Nanobody mutations at a surface of the thioesterase PaaI

The nanobody covers a patch of the bacterial acyl-coenzyme A thioesterase PaaI made mostly of β-strands, bordered by loops and part of a helix. Valine, leucine and threonine side chains lie there among glutamates, lysines and an arginine. All structures and outcomes described here come from computational prediction, and none has been measured in a laboratory.

Target sequence: MMASSRANLEFLKRYFARDVFAESCGIELVEASNGTATAVVRIEERHLNGIGIVHGGLLFTLADMAFAAAAHTRGHVSVSVSSTISYIKAGRGKTLLAKAREIARNRRLATYAVDLVDETGEVIAAFQGLAYVKNDPLPDLGE

Starting nanobody sequence: QVQLQESGGGLVQAGGSLRLSCAASGNTSPLFLMGWYRQAPGKEREFVAAILRDLEEYYADSVKGRFTISRDNAKNTVYLQMNSLKPEDTAVYYCASTTFTYWGQGTQVTVSS

Backbone model:
Amino acid sequence: MMASSRANLEFLKRYFARDVFAESCGIELVEASNGTATAVVRIEERHLNGIGIVHGGLLFTLADMAFAAAAHTRGHVSVSVSSTISYIKAGRGKTLLAKAREIARNRRLATYAVDLVDETGEVIAAFQGLAYVKNDPLPDLGE
Amino acid sequence: QVQLQESGGGLVQAGGSLRLSCAASGNTSPLFLMGWYRQAPGKEREFVAAILRDLEEYYADSVKGRFTISRDNAKNTVYLQMNSLKPEDTAVYYCASTTFTYWGQGTQVTVSS
């Protein structure tokens, strides 16, 4: 049997460890199953923009990781086609989270909504992503 | 399908203590983020405290030093120890989880002067 037909959190953490950019940002996956995923980052000075609030690029990358992980929980290689983020409030929390959920899918396309919140539940940004689902199953990464 | 059940509320005199509990059910592993909010009559719901699965704690400034959040991942339960209670702490206290997708029904805390 191929590796699990559904990818779990531990597999996806290993799979996405190759994303050196997200790793360098300090982004971690903390939940992933059945078309959902949560990514987290603890905010440090290096994450702030020139006026001292959380950098919009960091927020995008955090949401993109959650989006990618959620898409891959279904067991096939998926790639981003389009993503949009709306920045709603200045990020002031010490821990930011992105929670992705699958809105809809068909054989080739899957769409996701991602809410970005701080540790108090305050919504910072909203993200929507469209993924192209390839026929390739997720690879076997071994033990 | 996760359900949250608060308990431990009640009436207490100022300076007293209460311990709230929130039991989660319907999940097979500990939820990543759990927290407490409160709402006093005529006011908006406000953040009180949150705790991550790895036990990192966060507090609103108004309760820091008086309240302690903790969790027992094996029992799927989060606690709020409330010390040095003030009449201003009077509110319905709500438990919430997983980026606040799941909410409990609330438990009343009343602090008399």

Residues are numbered sequentially along each chain, without an antibody numbering scheme. Mutations are always in the binder, and each candidate is built from and compared with the current lead, the best design so far. The starting nanobody is the initial lead and has no reliably modelled position on the target.

The first candidate combines Asp54Tyr and Tyr58Trp in CDR2 with Thr98Arg and Phe100Leu in CDR3, and is predicted to destabilize the complex. Neither it nor the starting design settles into a dependable orientation, so there are no contacts to explain the difference.

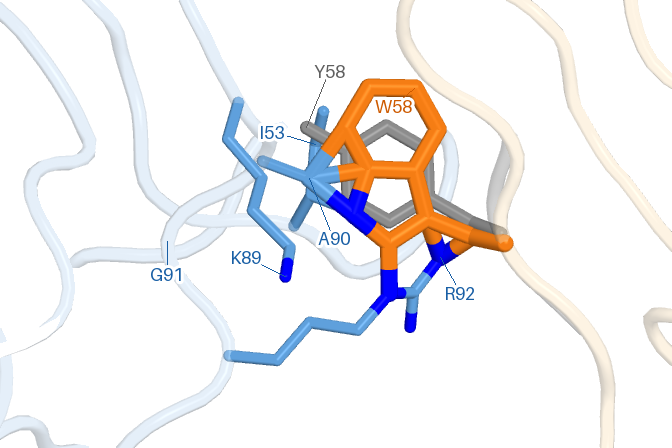
Tyr58Trp near target Ile53 and Lys89 to Arg92, with the old binder overlaid on the new pose; close-ups show old side chains in gray, new ones in orange and target residues in blue. Throughout, dashed lines are the polar contacts of just the one model drawn; the text goes by what most predictions agree on, which may be fewer bonds.

Phe32Trp in CDR1, paired with Thr101Asp in CDR3, is also predicted to destabilize the complex. The larger ring and added negative charge leave the binder's placement uncertain, and their effects cannot be separated.

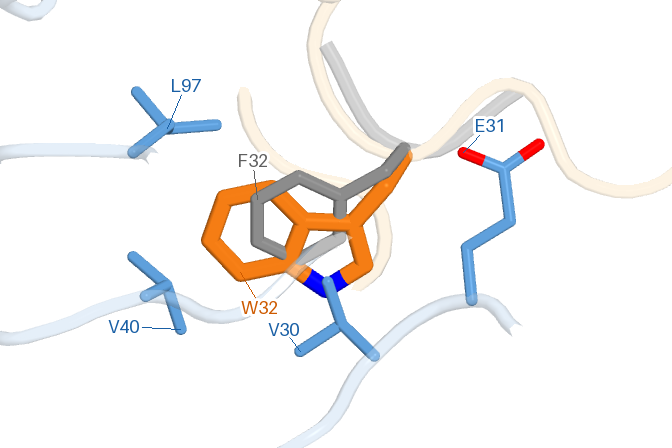
Phe32Trp with target Val30, Glu31, Val40 and Leu97.

Phe32Tyr alone is predicted to stabilize the complex. The binder now adopts a defined position, with Tyr32 resting against target Val30, Val40 and Leu97, a nonpolar cluster on the strands that suits an aromatic ring. Tyrosine differs from phenylalanine only by a hydroxyl, and no hydrogen bond is identified for that group, so the contacts leave its advantage unexplained. This candidate becomes the current lead.

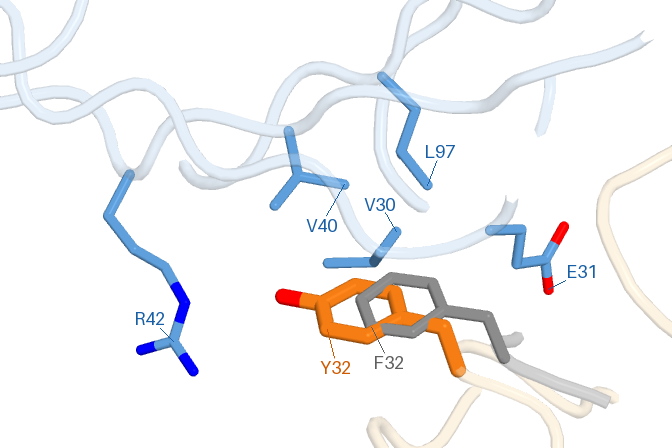
Phe32Tyr with target Val30, Glu31, Val40, Arg42 and Leu97.

The single CDR2 mutation Glu56Tyr is predicted to destabilize the complex strongly. Binder Glu56 only grazes target Arg42 in the current lead, yet with tyrosine the defined binding mode disappears. One possibility is that, at this stage, the binder depends on that negative charge near the arginine.

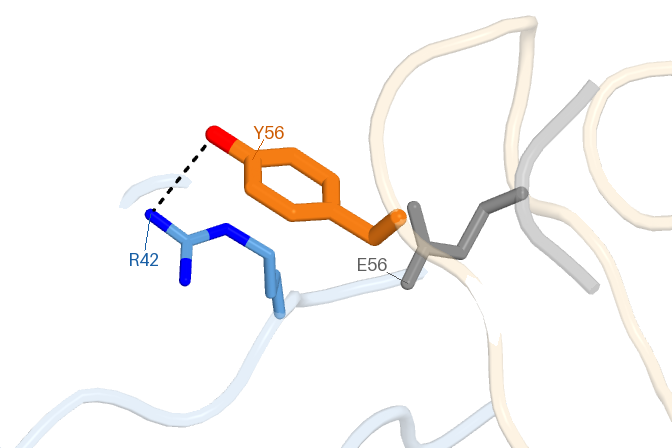
Glu56Tyr with target Arg42.

For Tyr32Leu, Leu33Gln, Leu52Asp and Phe100Tyr together, the prediction is a large destabilization. In the current lead, Tyr32 covers the nonpolar cluster, Leu33 lies against target Leu97 and Glu119, Leu52 brushes Arg42 and Thr95, and Phe100 contacts Val117. The candidate has no dependable placement. Losing both the ring and the neighboring leucine from CDR1 is a plausible cause, although no mutation is isolated.

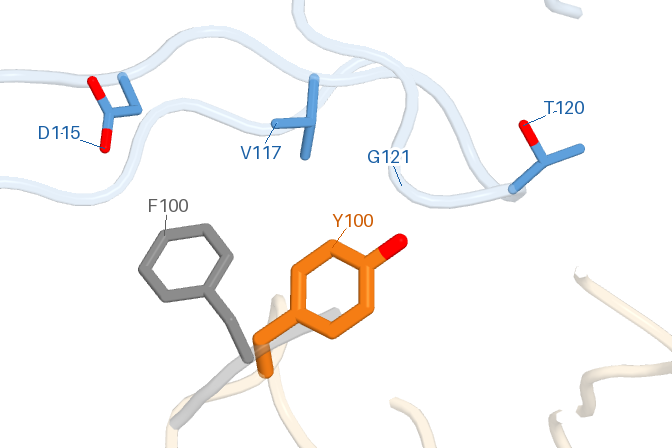
Phe100Tyr overlaid on the earlier design's pose, with target Asp115, Val117, Thr120 and Gly121.

Leu31Asp in CDR1 and Leu52Asp in CDR2 are together predicted to stabilize the complex. Asp52 replaces the leucine's marginal contacts with a salt bridge to target Arg42, while Asp31 gives up a faint contact with target Glu31 and has no persistent partner. Elsewhere, binder Tyr58 comes to rest on target Thr95, Thr98 gains a backbone hydrogen bond to Lys99, and framework Lys64 approaches the like-charged Lys94. The new charge pair is the likeliest source of the gain, though the mutations are not separated. Both are carried forward in the current lead.

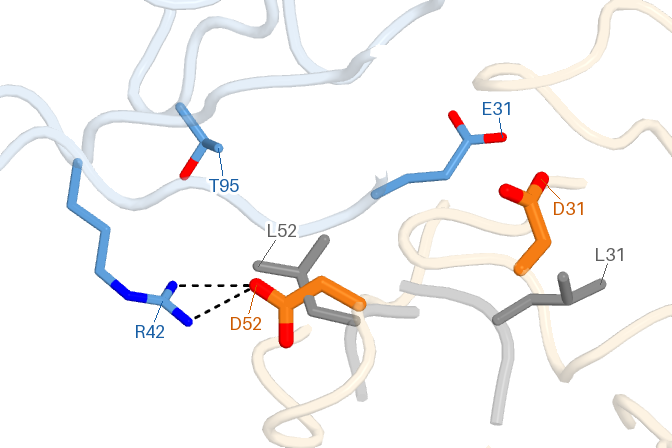
Leu52Asp and Leu31Asp with target Glu31, Arg42 and Thr95.

A candidate carrying Leu33Ser and Phe100Trp is predicted to destabilize the complex markedly. Binder Leu33 and Phe100 now lie against target Glu119 and Glu31, respectively, and the nonpolar stems of glutamates can support such packing. Shrinking one side chain and enlarging the other may spoil that fit, and the binder no longer takes a clear position.

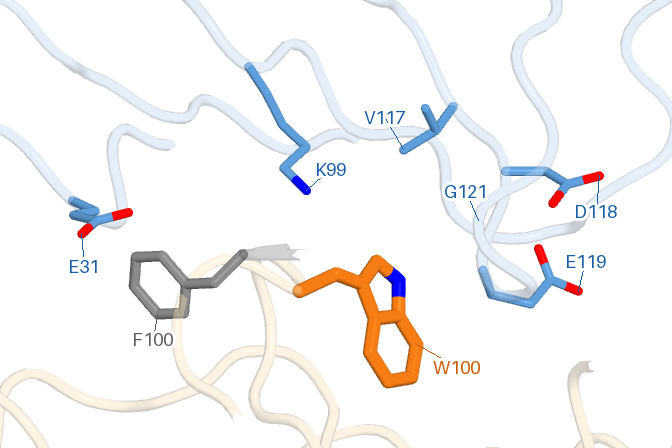
Phe100Trp with target Glu31, Lys99, Val117, Asp118, Glu119 and Gly121.

The CDR3 pair Thr99Gln and Thr101Tyr is predicted to destabilize the complex. Binder Thr99 sits on target Thr38 and makes a backbone hydrogen bond to Lys99, whereas Gln99 merely lies against that lysine. Tyr101 exchanges the threonine's hydrogen bond to Lys99 for a glancing contact with target Asp115. The backbone bond from binder Thr98 and the packing of Phe100 on target Glu31 also go, suggesting that the larger side chains shift the loop along the strands.

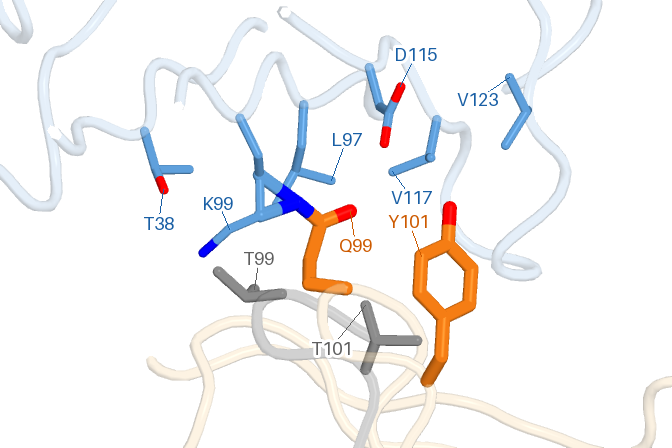
Thr99Gln and Thr101Tyr with target Thr38, Leu97, Lys99, Asp115, Val117 and Val123.

With Tyr32Met and Leu33Asp, the complex is predicted to be much less stable. Methionine takes away the flat ring that covers target Val30, Val40 and Leu97, and aspartate puts a negative charge where leucine meets target Glu119. Either change could account for the loss of a well-defined orientation.

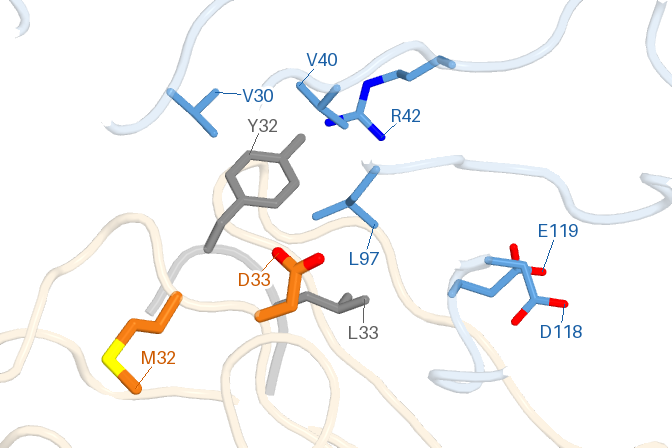
Tyr32Met and Leu33Asp overlaid on the earlier design's pose, with target Val30, Val40, Arg42, Leu97, Asp118 and Glu119.

Combining Leu33Gly, Ala50Val, Tyr58Leu and Phe100Tyr is predicted to destabilize the complex severely. Binder Leu33, Tyr58 and, marginally, Ala50 all meet target Glu119, and Tyr58 also lies on Thr95 and hydrogen bonds to it and to Arg42. The candidate reshapes these contacts at once, removes the hydrogen-bonding group at position 58 and adds a hydroxyl to the ring beside target Glu31. No reliable arrangement remains to show which change matters most.

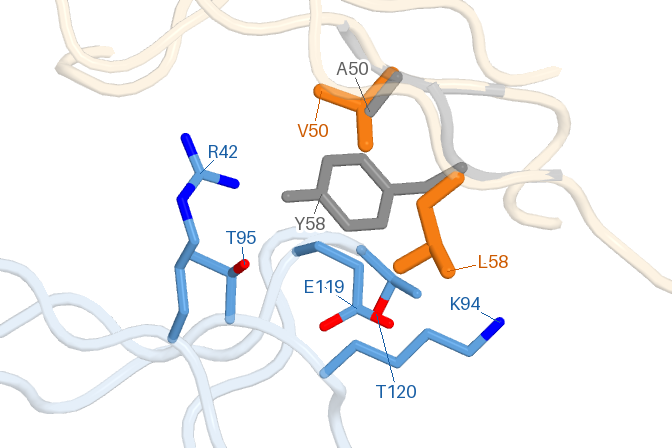
Tyr58Leu and Ala50Val overlaid on the earlier design's pose, with target Arg42, Lys94, Thr95, Glu119 and Thr120.

Tyr58His with Thr98Phe is predicted to leave stability essentially unchanged. His58 keeps only the packing on target Glu119. Phe98 retains the backbone hydrogen bond to Lys99, which needs no particular side chain, and extends the contact with Gly121 to Glu119 and Thr120. Binder Tyr32 slips off target Leu97, framework Tyr37 stops packing on Thr120, and Lys64 moves away from Lys94. Gains and losses appear to cancel, and the current lead is retained.

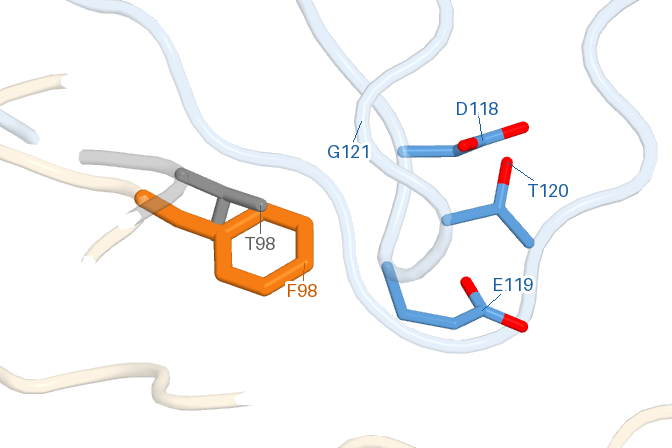
Thr98Phe with target Asp118, Glu119, Thr120 and Gly121.

A large destabilization is predicted for Ala50Gln with Thr98Ser, and the binder's placement becomes uncertain. Glutamine may be too bulky where alanine just reaches target Glu119. Serine lacks the branch of Thr98, which lies against target Gly121, and might hold the loop less firmly for its backbone bond to Lys99.

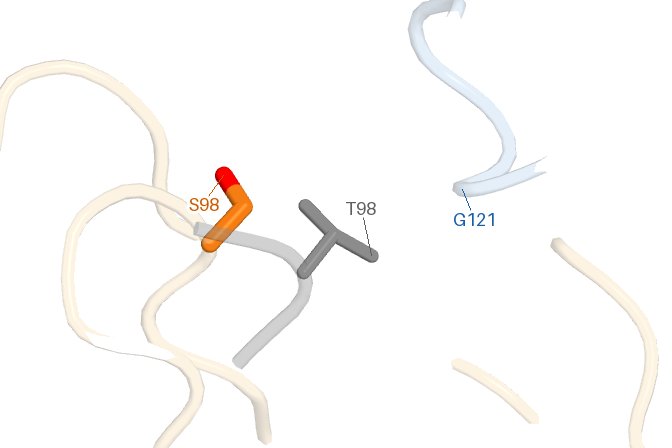
Thr98Ser with target Gly121.

The set Tyr32Asp, Leu33Arg, Ala50Gly and Tyr58Thr is predicted to destabilize the complex sharply. It places a charge at the target's nonpolar cluster, removes the ring that reaches Arg42 and Thr95, and changes the residues facing Glu119. Arg33 could in principle pair with that glutamate, but no convincing binding mode emerges in this combination.

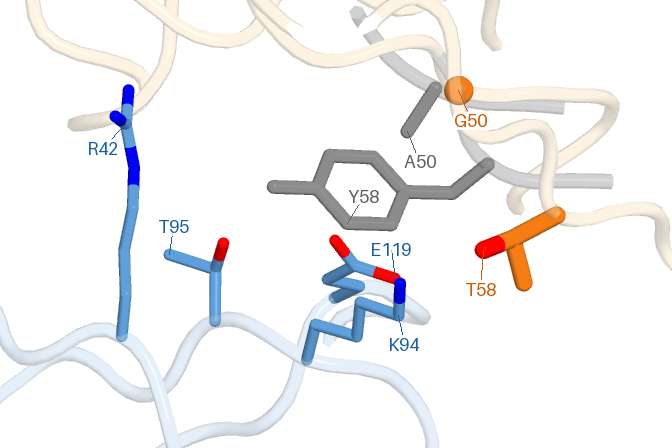
Tyr58Thr and Ala50Gly with target Arg42, Lys94, Thr95 and Glu119.

Leu33His, Asp52Glu, Tyr58Asp and Thr99Ser together are predicted to make the complex far less stable, leaving no settled orientation. Glu52 keeps the charge that pairs with target Arg42 but lengthens its reach, and Asp58 brings a like charge toward target Glu119. His33 replaces the leucine against that same glutamate, while Ser99 drops a methyl group where threonine meets target Thr38. Several causes are possible, and none is singled out.

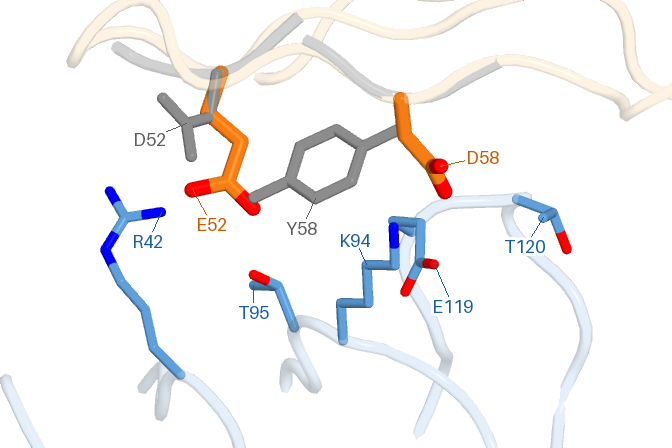
Tyr58Asp and Asp52Glu overlaid on the earlier design's pose, with target Arg42, Lys94, Thr95, Glu119 and Thr120.

Leu55Gly in CDR2 with Thr98Ile in CDR3 is predicted to stabilize the complex strongly. Position 55 has no lasting target contact before or after, and Ile98 keeps the backbone bond to target Lys99 while losing the contact with Gly121. Binder Tyr32 leaves target Leu97, Tyr58 loses its hydrogen bond to Thr95, and Thr99 loses its backbone bond to Lys99. The contacts therefore do not explain the gain. Glycine may ease the CDR2 turn, and isoleucine may favor an extended CDR3 backbone. This candidate becomes the current lead.

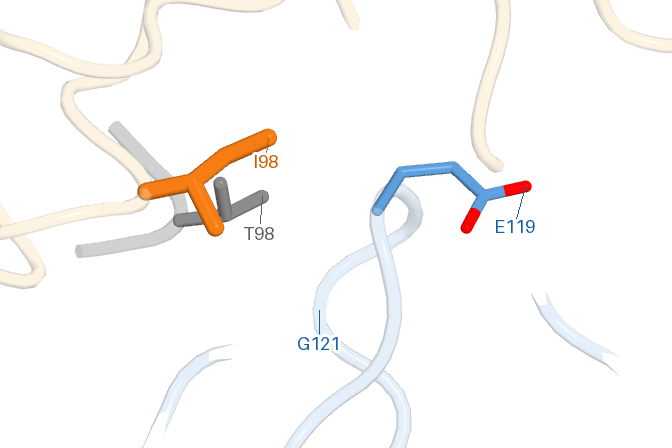
Thr98Ile with target Glu119 and Gly121.

The combination of Glu56Tyr, Tyr58Ser, Thr99Val and Thr101Asp is predicted to stabilize the complex. Tyr56 extends the glutamate's packing on target Arg42 to Lys94. Ser58 gives up the tyrosine's contacts with Arg42, Lys94 and Thr95, but stays against Glu119 and hydrogen bonds to it. Val99, similar in shape to threonine but nonpolar, reaches target Val30 and Glu31 as well as Thr38. Asp101 keeps only a slight contact with Lys99 in place of a hydrogen bond.

Around target Glu119, binder Phe47 and Ala50 gain packing as Leu33 loses it, and Tyr37 moves its hydrogen bond from the backbone of Thr120 to that of Glu119. Glu56Tyr, unfavorable alone in an earlier lead, may be tolerated now because Asp52 supplies a charge for Arg42 and Ser58 leaves room for a ring. No single mutation can be credited, and all four pass into the current lead.

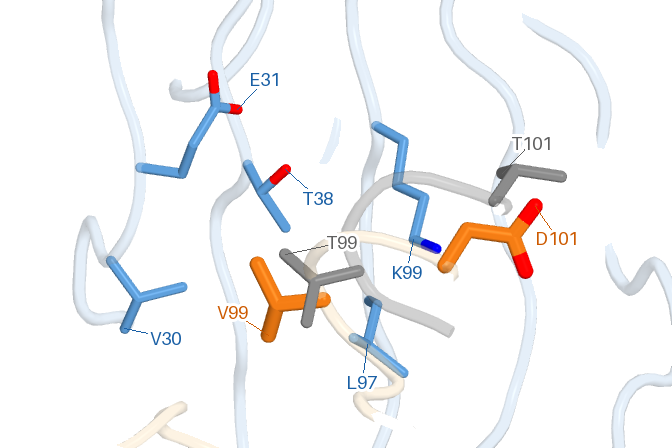
Thr99Val and Thr101Asp with target Val30, Glu31, Thr38, Leu97 and Lys99.

Asp54Gly and Glu57Thr, both in CDR2, are predicted to have little net effect on stability. Gly54 loses the aspartate's salt bridge to target Arg42 and scarcely reaches it, while Thr57 gains a backbone hydrogen bond to target Lys94 where the glutamate had no steady partner. The changes may offset each other, and neither is adopted.

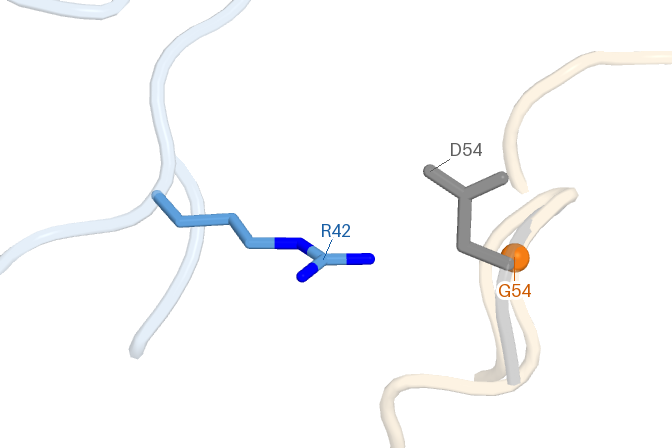
Asp54Gly with target Arg42.

The best design overall carries Leu31Asp, Phe32Tyr, Leu52Asp, Leu55Gly, Glu56Tyr, Tyr58Ser, Thr98Ile, Thr99Val and Thr101Asp. It is predicted to form a much more stable complex than the starting nanobody, with a confidently modelled interface. Alongside the contacts already described, binder Arg53 forms a salt bridge with target Glu28. Like charges remain close between Arg53 and target Lys13, and between binder Lys64 and target Lys94.

Final nanobody sequence: QVQLQESGGGLVQAGGSLRLSCAASGNTSPDYLMGWYRQAPGKEREFVAAIDRDGYESYADSVKGRFTISRDNAKNTVYLQMNSLKPEDTAVYYCASIVFDYWGQGTQVTVSS

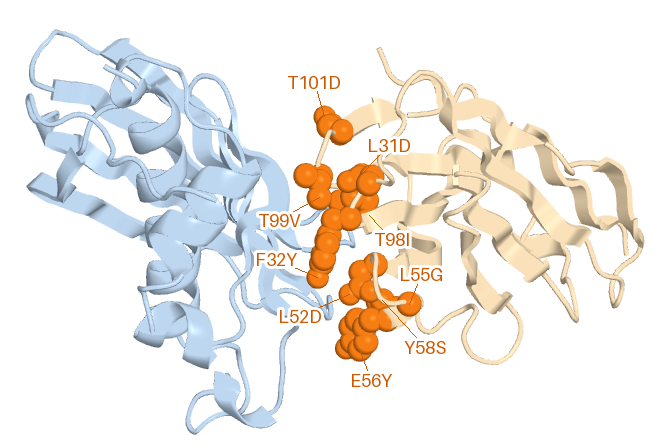
The final complex, with the target in pale blue, the binder in pale orange and side chains that differ from the start as orange spheres.

On this target, the predictions favor nonpolar cover for the strands and complementary polar groups around them. Target Val30, Val40, Leu97, Thr38 and Glu31 are covered by binder Tyr32, Leu33, Ile98, Val99 and Phe100. Tyrosine at 32 has the most direct support, being the only gain from a single mutation. A branched, nonpolar residue suits position 98, whose backbone bonds to target Lys99, and a compact one suits 99. Target Arg42 is met by short acidic side chains at 52 and 54, the latter apparently less essential. A ring at 56 is favored only in the later setting that includes Asp52, Gly55 and Ser58. Target Glu119 takes hydrogen bonds from Ser58 and Tyr37, with Phe47 and the small Ala50 packed against it.

The predictions disfavor removing the ring at 32, placing polar, charged or very small residues at 33, replacing Ala50 or Phe100, and enlarging 99 and 101 together. These warnings all come from candidates with several mutations, so they apply more firmly to the combinations than to any one position.